# Designing a minibinder for an NPCBM/NEW2 domain

A tyrosine lies in one of the target's strands, and two leucines and a proline from the binder gather against it. The target is an NPCBM/NEW2 domain-containing protein from an unclassified Paenibacillus, and the binder has 63 residues.

Target sequence: MENGIKVVLPLFNTEQRTAIKSGSIEYNLEGKYTKLTGSVGIDDKTKNSNALGTLKIIGDGKELTVLGNLKGGDLPKNIDIDITNISKLQISFTRDDNGELIIDLVDAKLY

Starting design: EPVDLSRLEPNFLAADLKKPFKKVADNIWEAEIRLTSGERAILRVTREDDGGVARFTFLLTLQ

The predicted pose of the binder on its target:
Amino acid sequence: MENGIKVVLPLFNTEQRTAIKSGSIEYNLEGKYTKLTGSVGIDDKTKNSNALGTLKIIGDGKELTVLGNLKGGDLPKNIDIDITNISKLQISFTRDDNGELIIDLVDAKLY
Amino acid sequence: EPVDLSRLEPNFLAADLKKPFKKVADNIWEAEIRLTSGERAILRVTREDDGGVARFTFLLTLQ
């Protein structure tokens, strides 16, 4: 069974003039956890996209990891991040101008 | 016992503007933003669940 999050950054919307290229999700961890694990990659639905993505994990305003140049067809990248005492976790994702991109954080687990 | 991240309640930020989103329904968050053109727009995030996967779609609608 697959779990995790998927973020859809579409190329266009018929009512929009500006493409959506970035987003950020925040979670209140309240210092309850010590580790975040998971796999980061480009979703198979956009594996042929020419776009490049970036995913950042940010804890209490500090960049804990940065995964750049995420490209469709590449192998997923595992993360195993010390989040001890982190109160607020932010996941930031961006894509460049070269297409729609779906960025996955699969099996995202907190310990 | 580990916790699936997707089970936590998310919040959203318009990162470039540091403006928080307002939750307008169980699965929808919105923020008003100003584009570089000066136009006003609504940035909307919609969540869809597929089993243990949370899918967030980011959309922009001009005012």

The structures and binding effects described here, however plausible, are computed predictions and have not been measured.

The binder's opening loop covers target Tyr27 and Leu110, and its first strand pairs with target Ser24 and Glu26. Its last strand runs along target Gly4 to Val8 and reaches Ile20. Every swap is made in the binder, starting from the best design so far.

## 1. Positions 5, 8, 54 and 60

Does Leu5Asn+Leu8Ser+Ala54Gln+Leu60Arg at least match the starting design? No, it is predicted to fall far short.

The leucines had covered target Tyr27, Leu110 and Ile20, while binder Ala54 paired with the target's backbone. The variant has no reliable pose. Polar replacements probably suit these greasy surfaces poorly, but no single swap can be blamed.

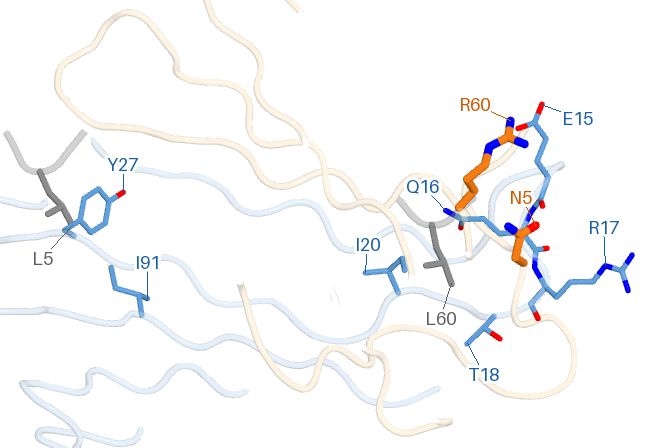
Leu5Asn and Leu60Arg, laid onto the earlier pose near target Tyr27 and Ile20, with old side chains gray, new ones orange and target residues blue. Here and below, any dashes link polar atoms that lie close in one sampled model; the text goes by what most predictions agree on, which may be fewer bonds.

## 2. Positions 8, 13, 60 and 62

Leu8Gln+Leu13Ile+Leu60Phe+Leu62Met: keep or toss? Either would do, as predicted binding is about the same. The starting design stays.

Binder Gln8 still touches target Tyr27 but leaves Leu110. Binder Ile13 keeps its backbone bond to target Ser24, and binder Phe60 covers target Thr18 and Ile20 as leucine did, suggesting room for another large hydrophobic residue.

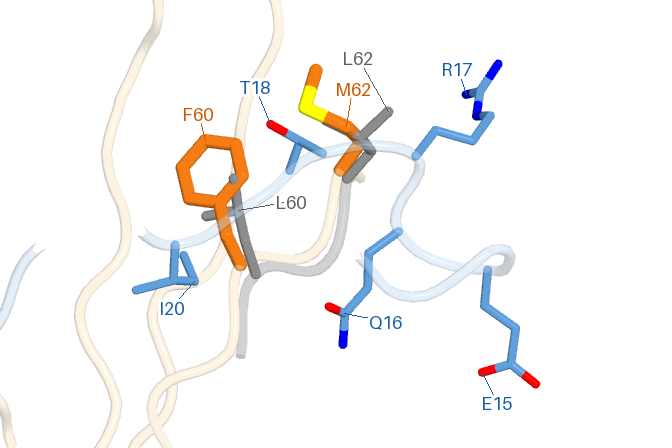
Leu60Phe and Leu62Met beside target Gln16, Thr18 and Ile20.

## 3. Position 12

Would Phe12Leu make the binder better? Probably not; it looks worse in the prediction.

The ring in the first strand rested on target Ile25. Leucine instead packs and backbone-bonds with target Glu26. The smaller side chain may support this stretch less well.

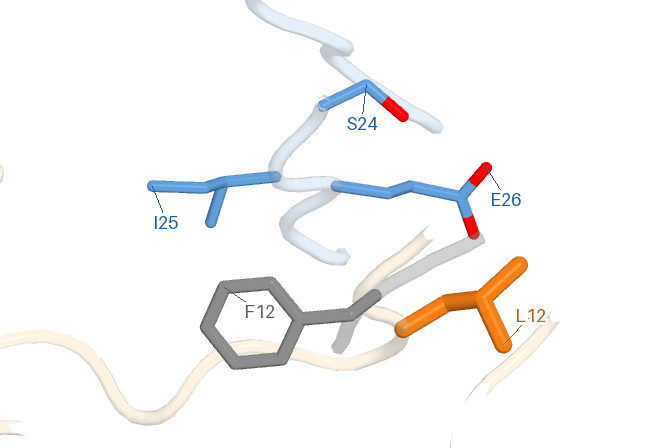
Phe12Leu near target Ile25 and Glu26.

## 4. Position 56

Does Phe56Trp retain, exceed or fall short of the starting design's binding? It falls far short in the model.

Tryptophan keeps the packing on target Ile5 and Ile25 and the backbone bonds to Lys6 and Val8. Nearby, however, binder Phe12 loses target Ile25 and binder Gly52 loses target Gly4. The double ring may crowd its neighbors.

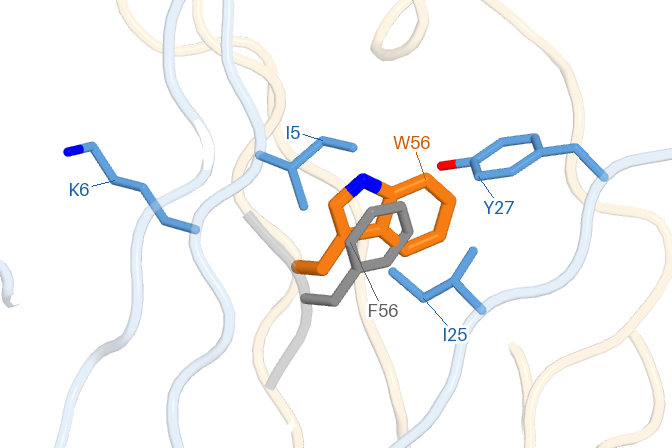
Phe56Trp among target Ile5, Ile25 and Tyr27.

## 5. Positions 2 and 55

Would Pro2Gln+Arg55Tyr bind more weakly or more strongly? Probably neither; the prediction is roughly equal, so both swaps are dropped.

Binder Gln2 adds a hydrogen bond to target Tyr111. Binder Tyr55 removes a positive charge near target Lys45 but loses contact with target Val8. Gains and losses may cancel.

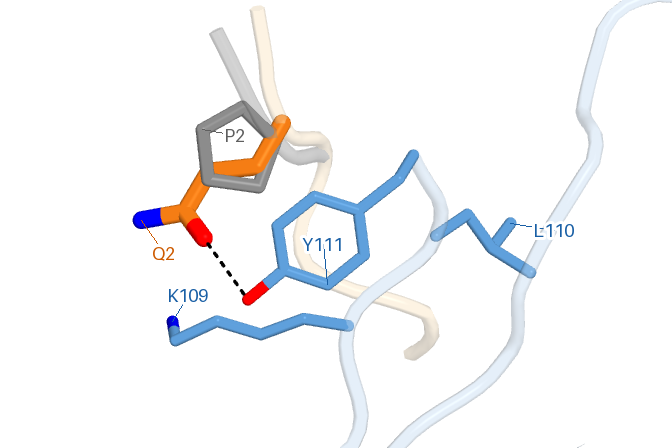
Pro2Gln beside target Lys109 and Tyr111.

## 6. Positions 60 and 62

Is Leu60Gln+Leu62Asn positive, negative or null for affinity? Strongly negative, by prediction.

Binder Gln60 keeps target Thr18 but loses Ile20, and binder Phe58 loses its backbone bond to target Val8. Since binder Leu62 only grazed the target, the lost hydrophobic contact at position 60 is the likelier cause.

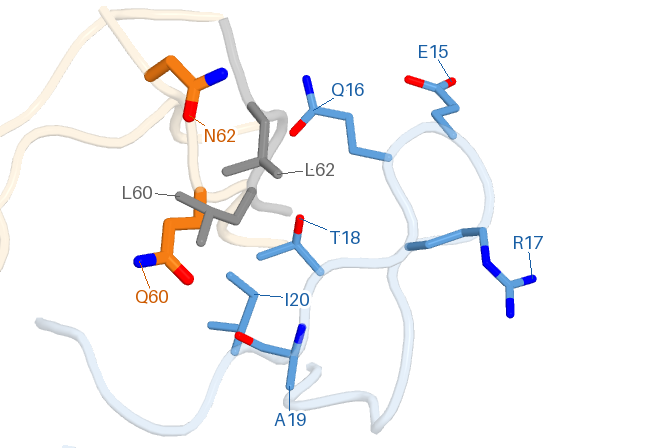
Leu60Gln and Leu62Asn near target Glu15, Thr18 and Ile20.

## 7. Positions 15, 54, 58 and 62

Can Ala15Asp+Ala54Ser+Phe58Leu+Leu62Met clear the bar set by the starting design? No, its predicted binding is far weaker.

Binder Phe58 spanned target Val7, Leu9, Ile20 and Gly23, whereas leucine reaches only Ile20. Binder Ser54 keeps its backbone bonds, and Asp15 and Met62 gain contacts. An underfilled hollow is the likely problem, though Phe58Leu is not tested alone.

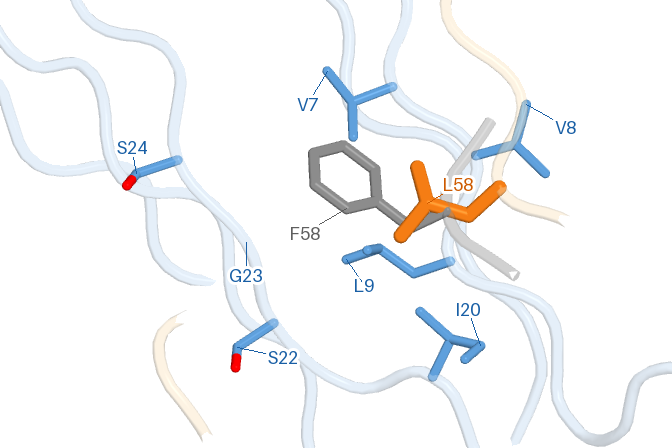
Phe58Leu among target Val7, Leu9, Ile20 and Gly23.

## 8. Position 53

Is Val53Tyr worth keeping for binding? It makes little predicted difference, and valine stays.

Tyrosine preserves the packing on target Glu2, Asn3 and Lys6, touches Gly4 and hydrogen-bonds to Glu2. A bond near the chain's end may gain little over bonding to water.

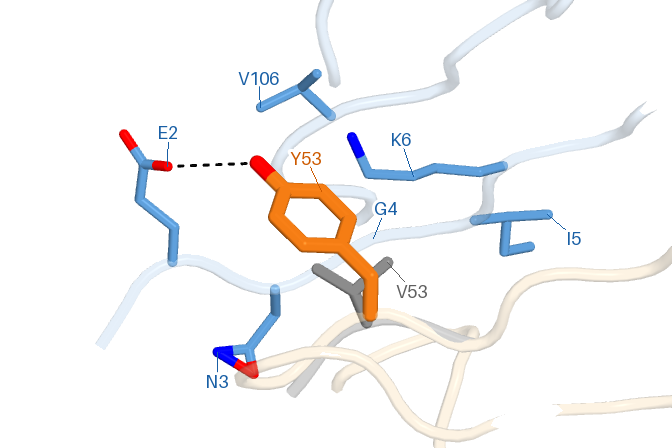
Val53Tyr beside target Glu2, Asn3 and Lys6.

## 9. Positions 35 and 56

Would Leu35Ile+Phe56Trp improve the binder? Probably not; the modelled result is far worse.

Binder position 35 makes no lasting contact either way. Tryptophan again keeps its own contacts while others suffer: binder Asp4 loses its salt bridge to target Lys109, and binder Phe58 leaves target Leu9. This fits the crowding suspected in design 4.

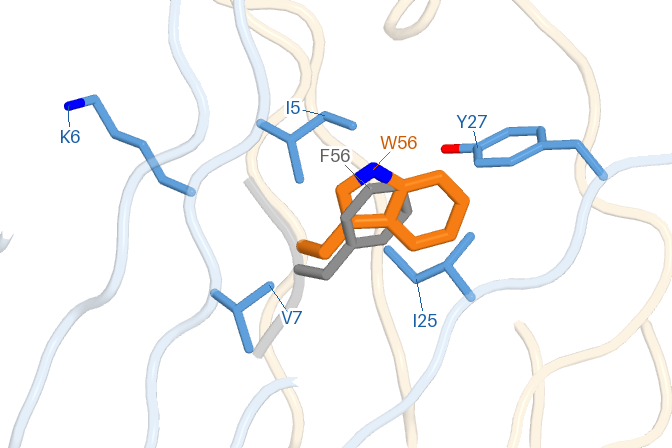
Phe56Trp near target Ile5, Val7 and Ile25.

## 10. Positions 3, 57, 58 and 61

How does Val3Ile+Thr57Tyr+Phe58Leu+Thr61Ser compare with the starting design? Its computed binding falls far short.

Binder Ile3 loses target Tyr33, and positions 57, 58 and 61 all lose touch with the target, including the backbone bond to its Val8. This part of the strand seems to lift away, again with leucine at 58, though the other swaps may contribute.

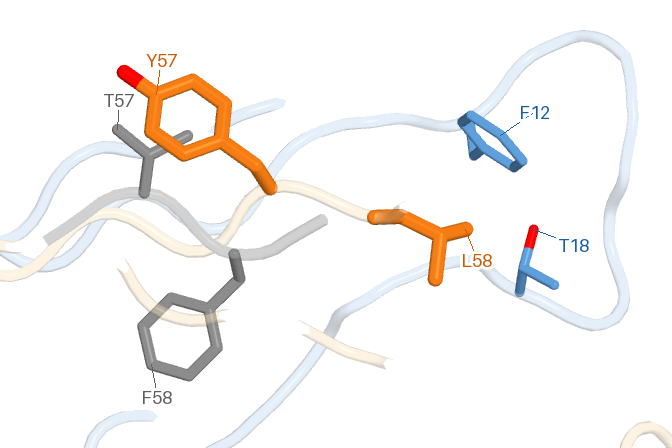
Phe58Leu and Thr57Tyr near target Phe12 and Thr18, with the old binder laid onto the new pose.

## 11. Position 20

Would Pro20Arg bind more weakly or more strongly? More strongly, the model suggests, making this the best design so far.

The loop proline had no lasting target contact. Arginine forms a salt bridge with target Glu26, although it also nears the positive Lys88. The attraction may outweigh the repulsion, and removing proline may also let the loop settle differently.

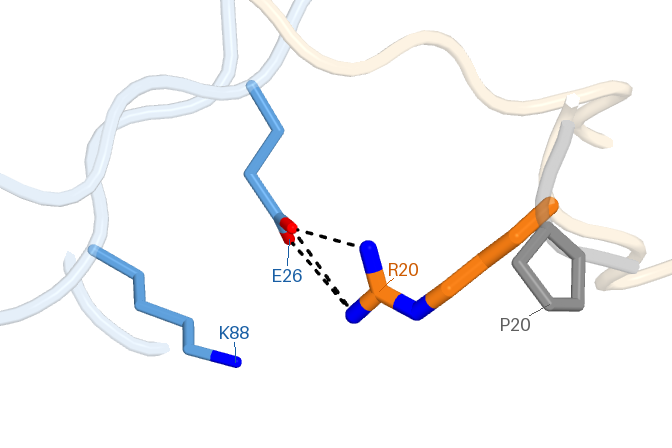
Pro20Arg near target Glu26 and Lys88.

## 12. Positions 2, 11, 20 and 60

How would you rate Pro2Ile+Asn11Asp+Arg20Asn+Leu60Val for affinity? Negative, according to the prediction.

Binder Asn20 gives up the salt bridge, and binder Asp11 puts a negative charge beside the same target Glu26. Binder Val60 holds target Ile20 but no longer reaches Glu15. Any of these could contribute.

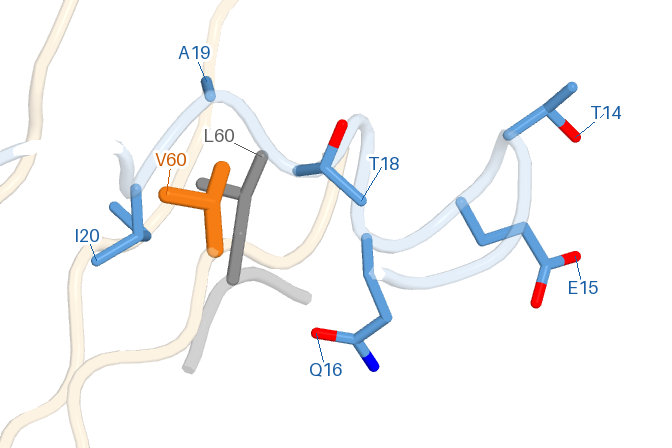
Leu60Val near target Glu15, Thr18 and Ile20.

## 13. Positions 3, 35, 39 and 55

Is Val3Phe+Leu35Met+Glu39Tyr+Arg55Tyr at least as good as the best design so far? Yes, it roughly matches it in predicted binding, but does not replace it.

Binder Phe3 trades packing on target Tyr33 for Leu110 and keeps its backbone bond. Binder Met35 and Tyr39 stay clear of the target, while Tyr55 again sheds both the charge conflict and the contact with target Val8.

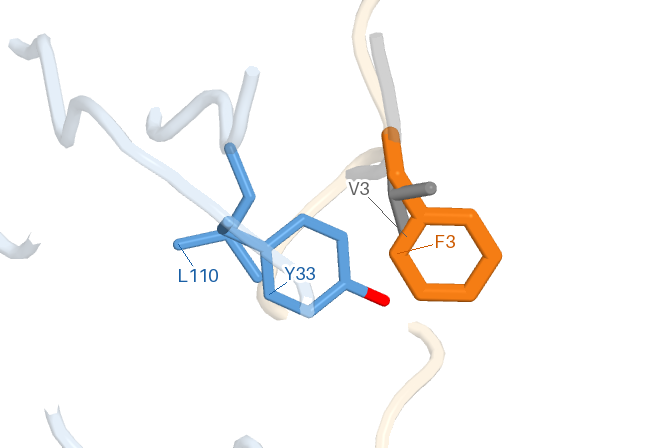
Val3Phe beside target Tyr33 and Leu110.

## 14. Positions 55 and 56

Arg55Glu+Phe56Tyr: keep or toss? Keep; predicted binding improves, and both swaps carry forward.

Binder Glu55 still packs on target Lys6 and Val8, and its negative charge should suit the nearby target Lys6 and Lys45 better than arginine did. Binder Tyr56 keeps target Ile5 and the backbone pairing, though it leaves Ile25. Neither swap can be credited alone.

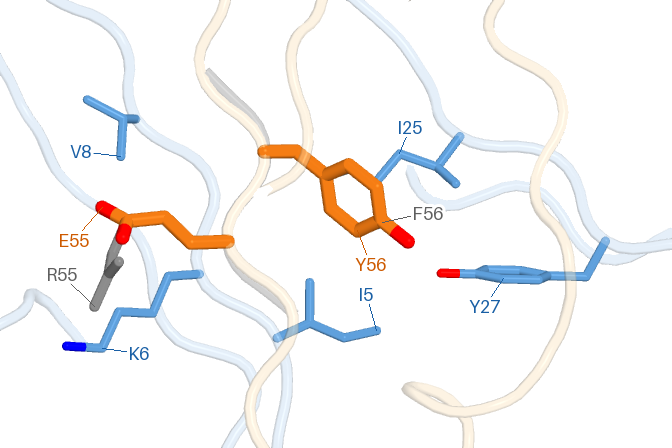
Phe56Tyr and Arg55Glu near target Ile5, Lys6 and Val8.

## 15. Positions 15, 16, 17 and 36

Would Ala15Ser+Asp16Glu+Leu17Phe+Thr36Lys make a better binder? Probably, yes; predicted binding improves, and all four are kept.

These positions scarcely meet the target before or after, although binder Glu16 now brushes target Ala19 and Ser22. Elsewhere, binder Glu39 gains a salt bridge to target Arg17. The effect may be indirect, as the swapped residues' contacts explain little.

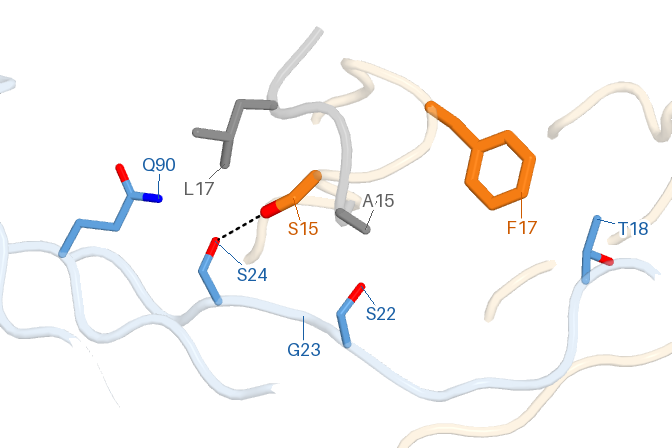
Ala15Ser and Leu17Phe near target Ser22, Ser24 and Gln90.

## 16. Positions 2, 3, 17 and 53

Does Pro2Glu+Val3Ile+Phe17Ile+Val53Asn retain, exceed or fall short of the best design so far? It is expected to bind far more weakly.

Binder Glu2 gains a salt bridge to target Lys109, but binder Asn53, while bonding to target Gly4, gives up valine's packing on Met1, Glu2 and Asn3. The pose shifts, and binder Arg20 loses target Glu26. The lost packing may be responsible, but it is not isolated.

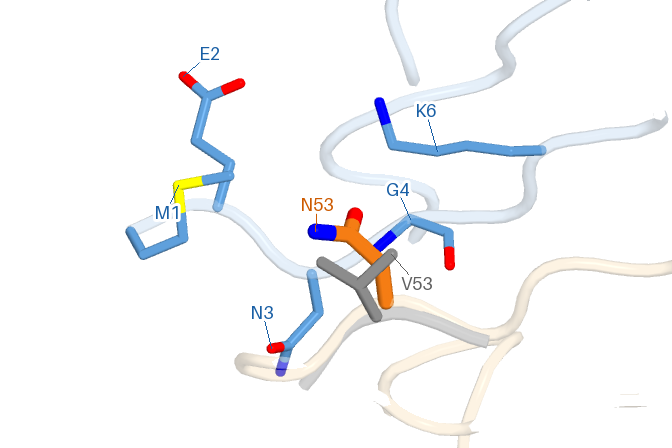
Val53Asn beside target Met1, Glu2, Gly4 and Lys6.

## 17. Positions 2, 4, 13 and 63

Would Pro2Tyr+Asp4Gln+Leu13Ile+Gln63Leu weaken or strengthen binding? Strengthen it, by prediction, so this becomes the best design so far.

Binder Tyr2 packs on target Lys109 and Tyr111 as proline did. Binder Gln4 trades the salt bridge with target Lys109 for a hydrogen bond to Asp107. Binder Ile13 packs on target Ile25, where leucine met Ser24 and Gln90, and binder Leu63 makes no lasting contact. The new hydrophobic packing may help, but the credit cannot be divided.

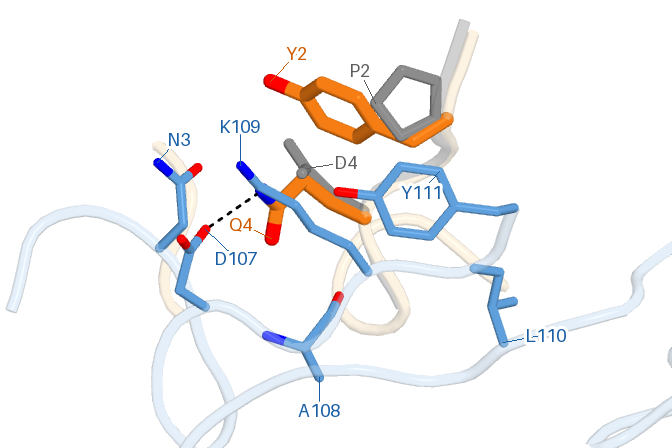
Asp4Gln and Pro2Tyr near target Asp107, Lys109 and Tyr111.

## 18. Position 13

Is Ile13Thr positive, negative or null for affinity? Most likely negative in the model, so isoleucine stays.

Threonine makes a backbone bond to target Ser24 but loses the packing on Ile25. Both side chains are branched and suit strands, so the loss of hydrophobic bulk probably matters.

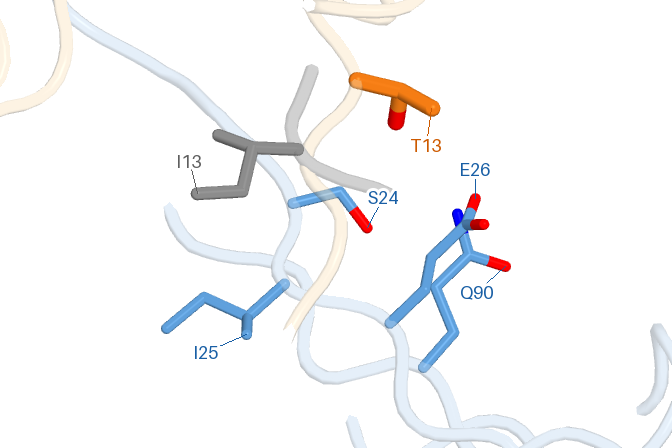
Ile13Thr near target Ser24, Ile25 and Glu26.

## The final design and what the target wants

Design 17 is the overall best, carrying the swaps from designs 11, 14, 15 and 17. It is predicted to bind far better than the start, with a confidently modelled interface.

Final sequence: EYVQLSRLEPNFIASEFKKRFKKVADNIWEAEIRLKSGERAILRVTREDDGGVAEYTFLLTLL

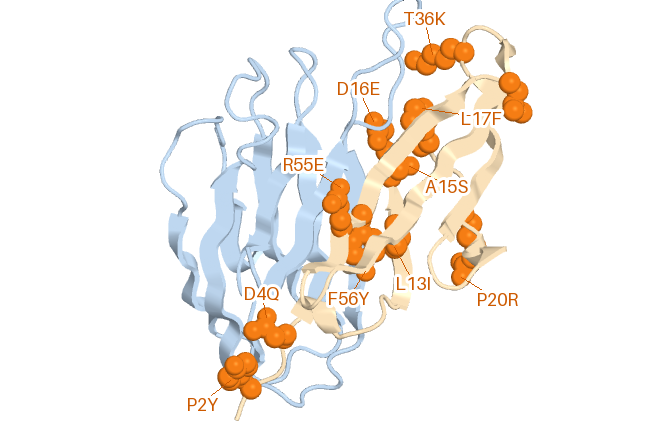
The final complex, with the target pale blue, the binder pale orange and side chains that differ from the start as orange spheres.

The predictions favor backbone pairing along target Gly4 to Val8 and Ser24 to Glu26, supported by hydrophobic side chains. On the binder, they favor phenylalanine at 58 against target Val7, Leu9 and Ile20, phenylalanine or tyrosine at 56 against target Ile5, and leucine or phenylalanine at 60. Binder position 12 prefers phenylalanine to leucine, position 13 prefers isoleucine to threonine, and position 53 accepts valine or tyrosine. Binder Leu5 remains on target Tyr27, though it is never changed alone.

Around this core, the predictions favor binder Glu55, tested only alongside Tyr56, and binder Arg20, although its salt bridge is absent from the final model. In that model, binder Glu16 hydrogen-bonds to target Lys21 and Ser22.

The predictions argue against tryptophan at binder position 56 and, from combined swaps only, against leucine at 58 or polar residues at 5 and 60. They give little reason to trade hydrophobic packing for an extra hydrogen bond or salt bridge.